Student: The target is a methyltransferase type 11 domain-containing protein from Actinomycetes.

Target sequence: MSALVPRDEVVDTRVVTSEPFGMFEAMYAGAEAGGAEPPWDYGAPRPQFVEWAEAQDLSGGGRPALVIGCGYGADAEFLASLGFLTTAFDFAPTAIAGARRKHPDSQVNYLVADVLHLPREWQGVFDLVVESLTVQSMPPEQHPVAARNIAALVAPEGTLLVLATTREEDSEVKGPPWPLTRAELKEFVDGDLVMRRLERIEGGSWWRAELSRGRERPDASANQAASDP

Starting nanobody, numbered sequentially along the chain: QVQLQESGGGLVQPGSSLRLSCAASGFTFSDYVMAWVRQAPGKGPEWVSSIADSIGLSWYATSVKGRFSISRDNPSKTLYLQMNSLRPEDSAVYYCARLGRGPRPFAYDYRGQGTQVTVSS

Here is the predicted structure of the unmutated complex.
């Protein structure tokens, strides 16, 4: 597998209709040309994420973190501001170009990547993984593999935060987006990565799920506490 | 017993390069995020750069991005910092540090004795 640089500049052109580009692609392209920014990309971190972080007085402490589907990077910049060593990726090359332009001096590593084809060496690396609204942008048949790939990224004693809109188990949705059911949130459970909290928030219209991986003893010296004065 | 030992510092002129090394022992080196932290006289510690084991996962302070390059060699248990285009404000004691694991604190749990870098005309 080559590095996470784009291997092609594929634009998904639909010749079945008279509109070869979708609304999402057109809005990012317009923003890149100096037009209005996409309405789903607020330019600020998600309030549901900020609330969760503030409730526990979250601090990065130099730990690696990953933002999935980062768009223009507001959530990733928020994590970096808390002291996390932050990586952020999006499938859309235009979103990453925009994030780099909006944050030219940022410490965040912004990458073009596909959640379905992540580097194996990323497994177990990130102390905090944030998935916000990205799995739901994919067809439901891809949700299980996306959830498993995301879960695999979480380090020992690490945390996964999932933000998604809600869907009832028996509802039919023609997407995109395909909001997540409670059963689909359980697909993020993987081995010793277990659900710690699952909340319906915003009057029941959002899921906020917190998962954590079990404690491990990586070596005997870890019990001796920090030695830095 | 965890040990970290830095070397490669020195007195150099502005624009020079130096390569710092850190020899690690007493732990499974490849399991840890490693970092360089520097401290100038009369100032607090300043994080410089960190590296995880994975390709493409390294981070730099804004003040050194583009000039410094962090690397590691897991078989030899050695951490490196290539410092190019050195400036007088880079003068400091440079410490190799290991990111701690466990519930809390999450800060560095071990560092070495440091190596002095002095950039002066």
């Amino acid at each position: 597998m080559s590095a996470l640089v784009p291997r092609d500049e594929v634009v998904d052109t639909r010749v079945v209709t008279s509109e070869p580009f979708g609304m999402f692609e057109a809005m990012y392209a317009g923003a890149e040309a100096g037009g209005a920014e996409p309405p789903w990309d607020y330019g600020a971190p998600r309030p549901q994420f900020v609330e969760w972080a503030e409730a526990q007085d979250l601090s990065g402490g130099g730990r690696p973190a990953l933002v999935i589907g980062c768009g223009y990077g507001a959530d990733a910049e928020f994590l970096a501001s808390l002291g996390f060593l932050t990586t952020a990726f999006d499938f859309a090359p235009t979103a990453i170009a925009g994030a780099r332009r909006k944050h030219p001096d940022s410490q965040v590593n912004y990458l073009v990547a596909d959640v379905l084809h992540l580097p194996r060496e990323w497994q177990g690396v990130f102390d905090l993984v944030v998935e916000s609204l990205t799995v739901q942008s994919m067809p439901p048949e891809q949700h299980p593999v996306a959830a498993r790939n995301i879960a695999a990224l979480v380090a020992p004693e690490g945390t996964l935060l999932v933000l998604a809109t809600t869907r009832e188990e028996d509802s039919e949705v023609k997407g995109p987006p395909w909001p997540l059911t409670r059963a689909e949130l359980k697909e993020f459970v993987d081995g010793d990565l277990v659900m710690r909290r699952l909340e319906r928030i915003e009057g029941g219209s959002w899921w906020r799920a917190e998962l954590s991986r079990g404690r491990e003893r990586p070596d005997a010296s870890a019990n001796q506490a920090a030695s830095d004065p | 017993q965890v040990q970290l030992q830095e070397s490669g510092g020195g007195l150099v002129q502005p624009g020079s390069s130096l390569r710092l090394s850190c020899a690690a022992s007493g732990f499974t080196f490849s399991d840890y995020v490693m970092a360089w932290v520097r401290q100038a006289p009369g100032k607090g510690p300043e994080w410089v750069s960190s590296i995880a084991d994975s390709i493409g996962l390294s981070w730099y302070a804004t003040s050194v991005k583009g000039r410094f390059s962090i690397s590691r060699d897991n078989p030899s248990k050695t951490l490196y910092l290539q410092m190019n285009s050195l400036r007088p404000e880079d003068s400091a004691v440079y410490y190799c540090a290991r990111l701690g694991r466990g519930p809390r604190p999450f800060a560095y749990d071990y560092r070495g004795q440091g190596t002095q870098v002095t950039v002066s005309s």

Tutor: All structures and binding outcomes here are computed, with none measured experimentally.

Student: What does L57M+L99S+D109I do to the nanobody?

Tutor: It makes a far poorer predicted binder. Originally, binder Leu57 rests against the target's hydrophobic Trp122, Val125 and Phe126, binder Leu99 meets target Gly62 and Arg63, and binder Asp109 has no steady partner. The variant cannot be placed reliably on the target. Losing the leucines' fit is a plausible cause, though no swap is isolated. The starting design remains the baseline.

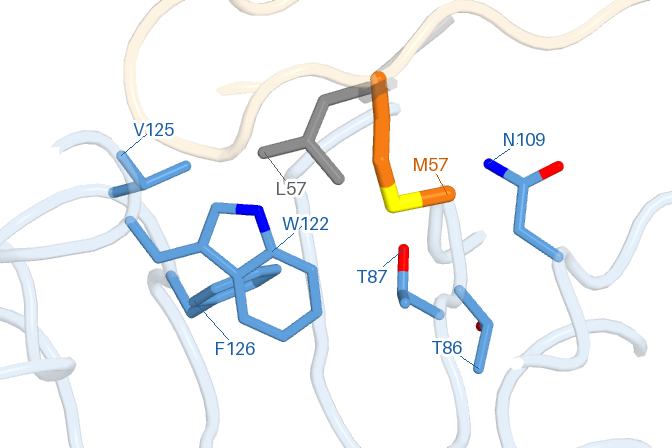
L57M is shown near target Trp122, Val125 and Phe126, with the old side chain gray, the new one orange and target residues blue. Only one of the repeated predictions is pictured each time, with dashes for its possible hydrogen bonds; the text follows the consensus of the predictions, so the two can differ.

Student: How about I55Y+W59F+L99M?

Tutor: That is also a much poorer predicted binder, with no dependable placement. Binder Ile55 has no steady contact to lose, but Trp59, in the CDR2 loop, lies against target Pro64 and Leu85 and hydrogen-bonds to the target's Thr86 backbone. Phenylalanine is smaller and lacks the ring NH, which may matter, as may replacing binder Leu99.

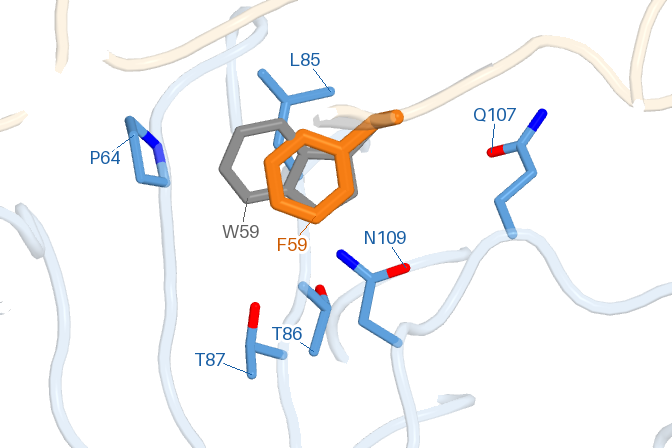
W59F is shown with target Pro64, Leu85 and Thr86.

Student: And P103N alone?

Tutor: This gives a better predicted binder and becomes the baseline. In CDR3, Pro103 grazes target Glu157, whereas Asn103 grazes target Arg63. The nanobody shifts, bringing its Ile55 against target Glu121. Since the asparagine makes so little contact, the benefit may come from freeing the loop of proline's constraint.

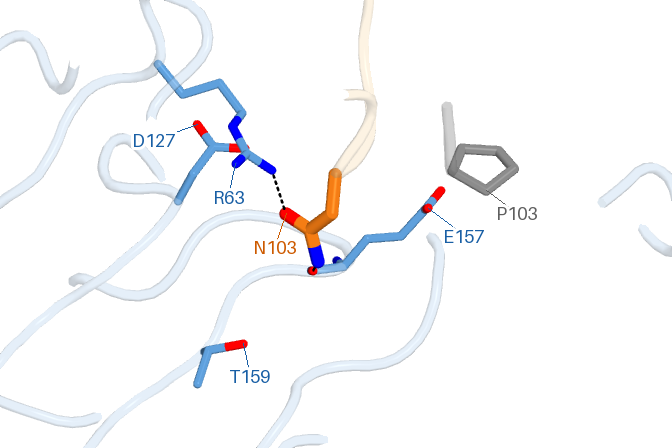
P103N is shown near target Arg63 and Glu157.

Student: What happens with W59L+N103R?

Tutor: The result is a far poorer predicted binder, and its position is uncertain. Binder Asn103 only brushes target Arg63, while binder Trp59 covers target Pro64, Leu85 and Thr86. Leucine offers neither the broad ring nor its hydrogen bond, making that swap the likelier cause.

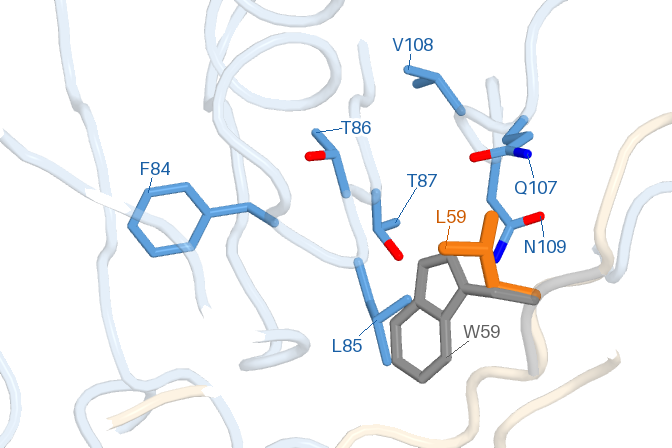
W59L is shown beside target Leu85, Thr86 and Thr87.

Student: What about N103S+P105R?

Tutor: It is a comparable predicted binder, so the baseline stays. Binder Asn103 and Pro105 lightly touch target Arg63 and Gly61, respectively, and neither replacement finds a steady partner. The nanobody moves, and its Tyr110 meets target Gln224 and hydrogen-bonds to that backbone, without a net predicted gain.

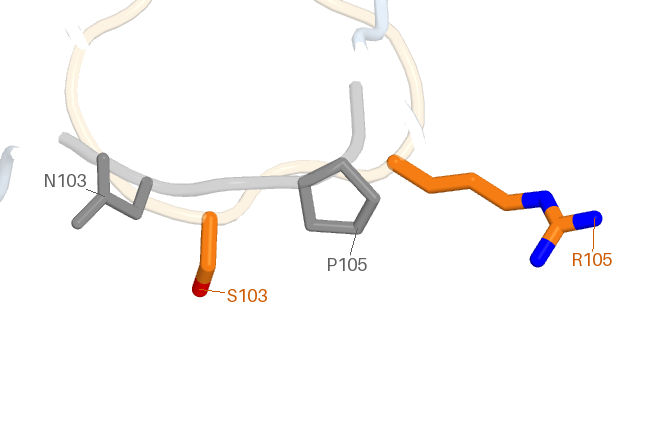
N103S+P105R is shown with no target residue close enough to draw.

Student: How does D53Y+P105R fare?

Tutor: A better predicted binder emerges, and both swaps carry forward. In CDR2, Asp53 only skims target Glu121 and Trp122, but Tyr53 leans on target Val125. Binder Arg105 again lacks a steady contact, while a shift brings binder Ser50 back against target Leu85. Added packing could help, as could removing a negative charge near target Glu121, but this round doesn't separate the swaps.

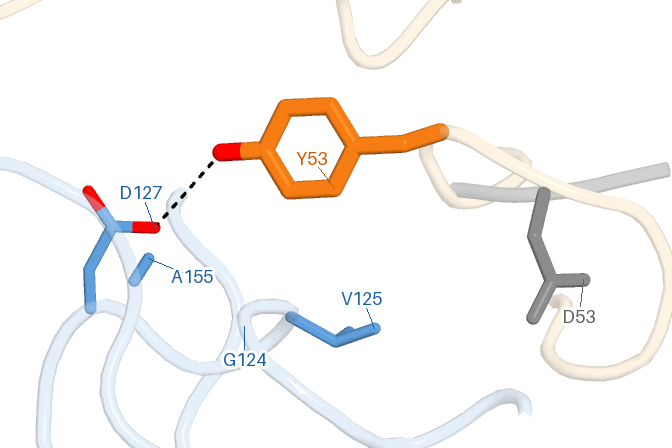
D53Y is shown near target Gly124 and Val125.

Student: What comes of Y53I+R104W?

Tutor: A much poorer predicted binder. Binder Ile53 only grazes target Gly124 and Val125, giving up the tyrosine's packing. In CDR3, Arg104 lightly touches target Gly61 and Arg63, whereas Trp104 finds no steady partner, and the nanobody shifts. These modest losses don't fully explain so large a drop.

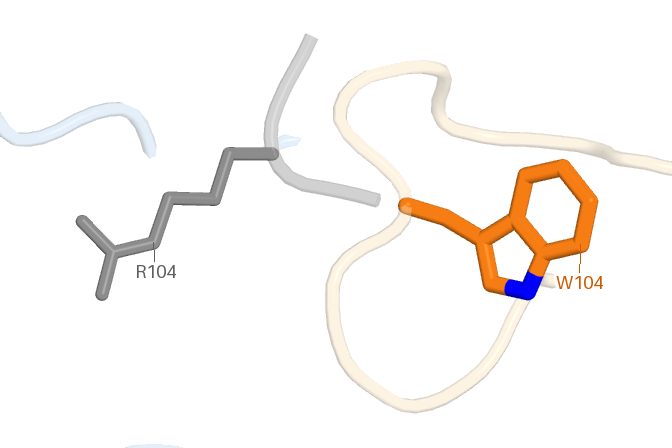
R104W is shown with no target residue within drawing range.

Student: And S50Y+W59Q?

Tutor: This variant is a far poorer predicted binder, without a trustworthy placement. Binder Ser50 and Trp59 both sit against target Leu85. Tyrosine may crowd that spot, while glutamine removes the aromatic surface. Every round replacing Trp59 so far loses a reliable placement, though always alongside other swaps.

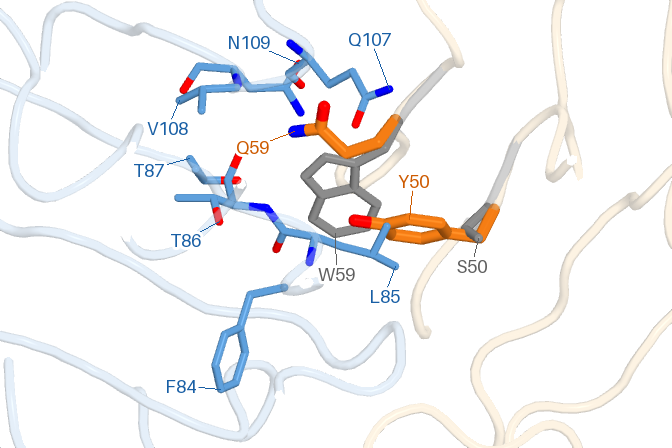
S50Y+W59Q is shown with target Leu85, Thr86 and Thr87.

Student: What does Y53P+A107E give?

Tutor: An about equally good predicted binder, so neither swap is kept. Binder Pro53 loses the tyrosine's contact with target Val125, and binder Glu107 only brushes target Gly61, where alanine sits closely. Meanwhile, binder Ser54 gains packing and a hydrogen bond to the backbone of target Glu121, which may compensate.

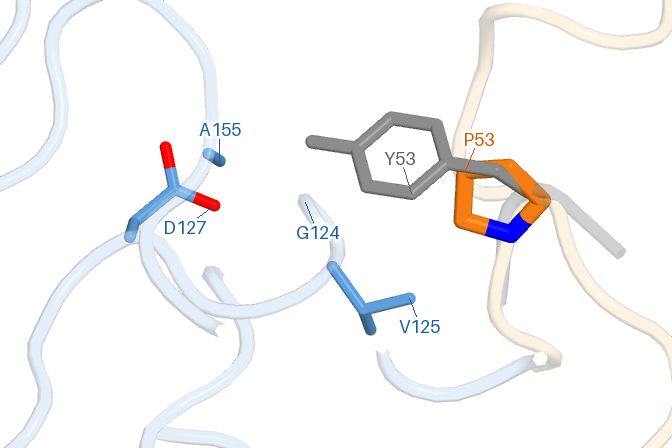
Y53P is shown near target Gly124, Val125 and Asp127.

Student: How about F106G+A107G?

Tutor: That is a better predicted binder and the new baseline. By now binder Phe106 has no steady contact, and its glycine replacement lightly touches target Gly60, Gly61 and Arg63. Binder position 107 goes from resting on target Gly61 to sharing a backbone-to-backbone hydrogen bond with it. Small, flexible glycines plausibly let CDR3 settle against this glycine-rich target loop. As the nanobody shifts, its Arg105 hydrogen-bonds to the backbone of target Asp57, although its Arg104 approaches the like-charged target Arg196.

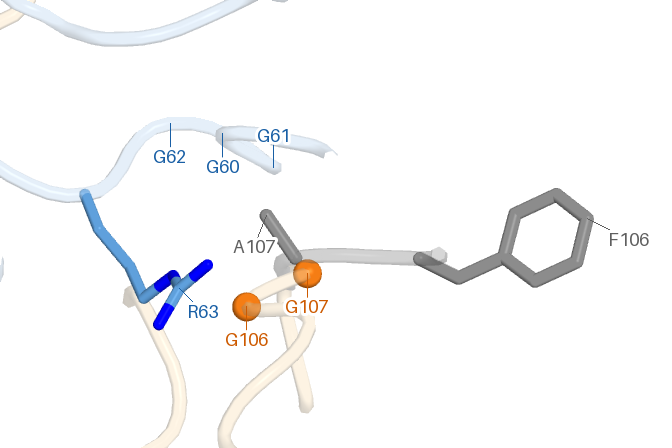
F106G+A107G is shown beside target Gly60, Gly61, Gly62 and Arg63.

Student: What does L99E do by itself?

Tutor: It yields a far poorer predicted binder. Leu99, in CDR3, lies against target Gly62 and Arg63. Glutamate still meets that arginine and even hydrogen-bonds to its backbone, but the glycine contact goes, as does binder Thr62's packing against target Asp105. Partly burying a charge probably costs more than the new bond returns.

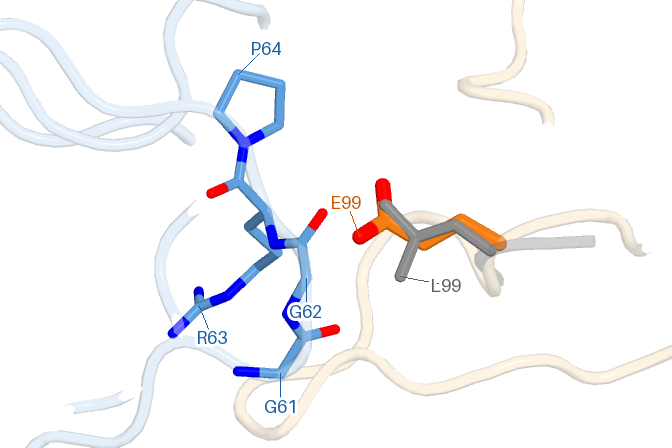
L99E is shown with target Gly62, Arg63 and Pro64.

Student: And Y53P+G107T?

Tutor: The pair makes a poorer predicted binder. Binder Pro53 gives up target Val125, and binder Thr107 merely grazes target Gly61, losing the backbone hydrogen bond. The nanobody shifts, and its Thr62 loses hold of target Asp105. Since Y53P appears earlier without net harm, threonine's branched side chain is the likelier problem.

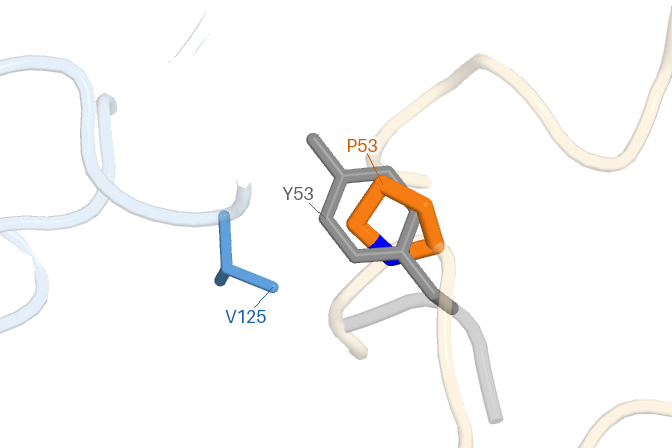
Y53P is shown beside target Val125.

Student: How does S50D+L57I turn out?

Tutor: It is a much poorer predicted binder, although the partners hardly change. Binder Asp50 still meets target Leu85, and binder Ile57 still meets target Trp122 and Phe126. Binder Thr62 does lose its hydrogen bond to target Asp105. The contacts explain little here, but a charge against leucine or isoleucine's different branching could be costly.

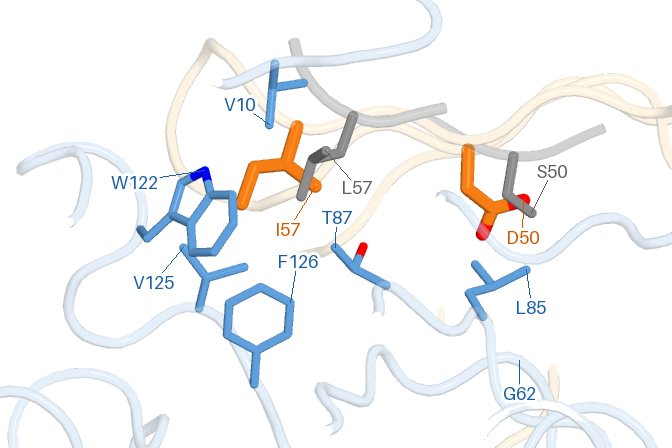
S50D+L57I is shown with target Leu85, Trp122 and Phe126.

Student: What about A52S+Y53P+I55G?

Tutor: Together they produce a better predicted binder, which becomes the baseline. Binder position 52 has no steady partner before or after. Binder Tyr53's packing against target Val125 disappears, as does binder Ile55's slight touch on target Glu121, and the nanobody shifts. No new contact explains the gain, though proline and glycine might favor a more suitable CDR2 turn.

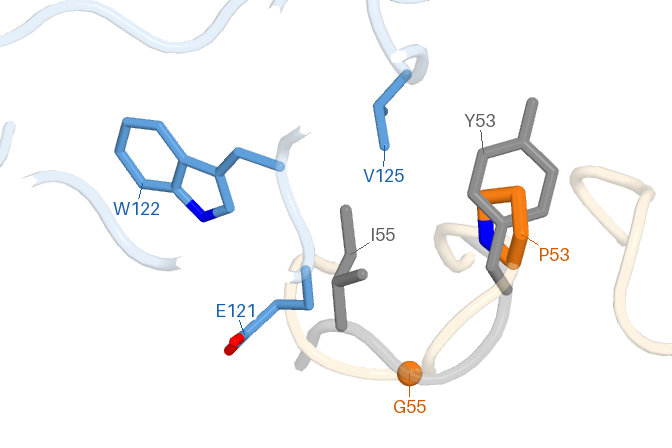
Y53P+I55G is shown near target Glu121, Trp122 and Val125.

Student: And G26V+V33L+N103Y?

Tutor: That gives a far poorer predicted binder. In CDR1, position 26 grazes target Ser221 either way, and Leu33 adds target Leu85 to valine's contact with target Pro64. Binder Tyr103 brushes target Glu157 and Arg215 instead of Arg63. The nanobody shifts, and its Arg104, Arg105 and Gly107 lose their hydrogen bonds to target Arg63, Asp57 and Gly61, respectively. Added bulk may displace CDR3, but the responsible swap is unclear.

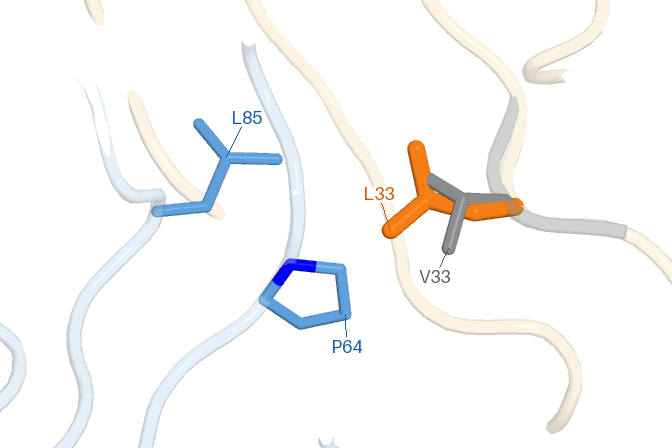
V33L is shown with target Pro64 and Leu85.

Student: Which design is best overall?

Tutor: The one carrying A52S+D53P+I55G+P103N+P105R+F106G+A107G relative to the start. It is a far better predicted binder than the original, with a confidently modelled interface.

Final sequence: QVQLQESGGGLVQPGSSLRLSCAASGFTFSDYVMAWVRQAPGKGPEWVSSISPSGGLSWYATSVKGRFSISRDNPSKTLYLQMNSLRPEDSAVYYCARLGRGNRRGGYDYRGQGTQVTVSS

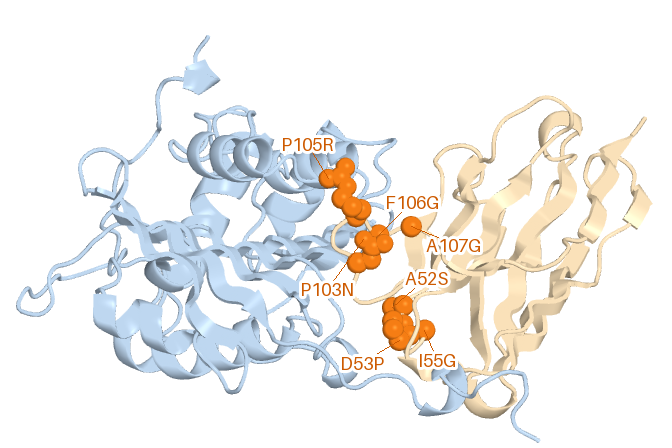
The whole final complex is shown with the target pale blue, the binder pale orange and side chains differing from the start as orange spheres.

Student: What does this target want from a binder?

Tutor: The predictions favor an uncharged, largely hydrophobic center. Binder Val33, Trp47, the small Ser50 and Trp59 cover target Pro64 and Leu85, with Trp59 also bonding to the target's Thr86 backbone. Leucine suits binder position 57, against target Trp122 and Phe126, and position 99, against target Gly62 and Arg63. Around these, binder Ser58, Thr62 and Lys65 hydrogen-bond to target Asn109, Asp105 and Ser106, respectively, and binder Arg101 forms a salt bridge with target Glu216.

In CDR3, they favor Asn103 over proline, and glycines at 106 and 107, with binder Arg104, Arg105 and Gly107 bonding along the target loop from Asp57 to Arg63. In CDR2, they favor Ser52, Pro53 and Gly55 as a set.

They disfavor glutamate at binder position 99. Less directly, because those swaps come in combinations, they also argue against replacing the binder's Trp59 or Leu57, putting charge or bulk at position 50, and enlarging side chains in ways that cost CDR3 its hydrogen bonds.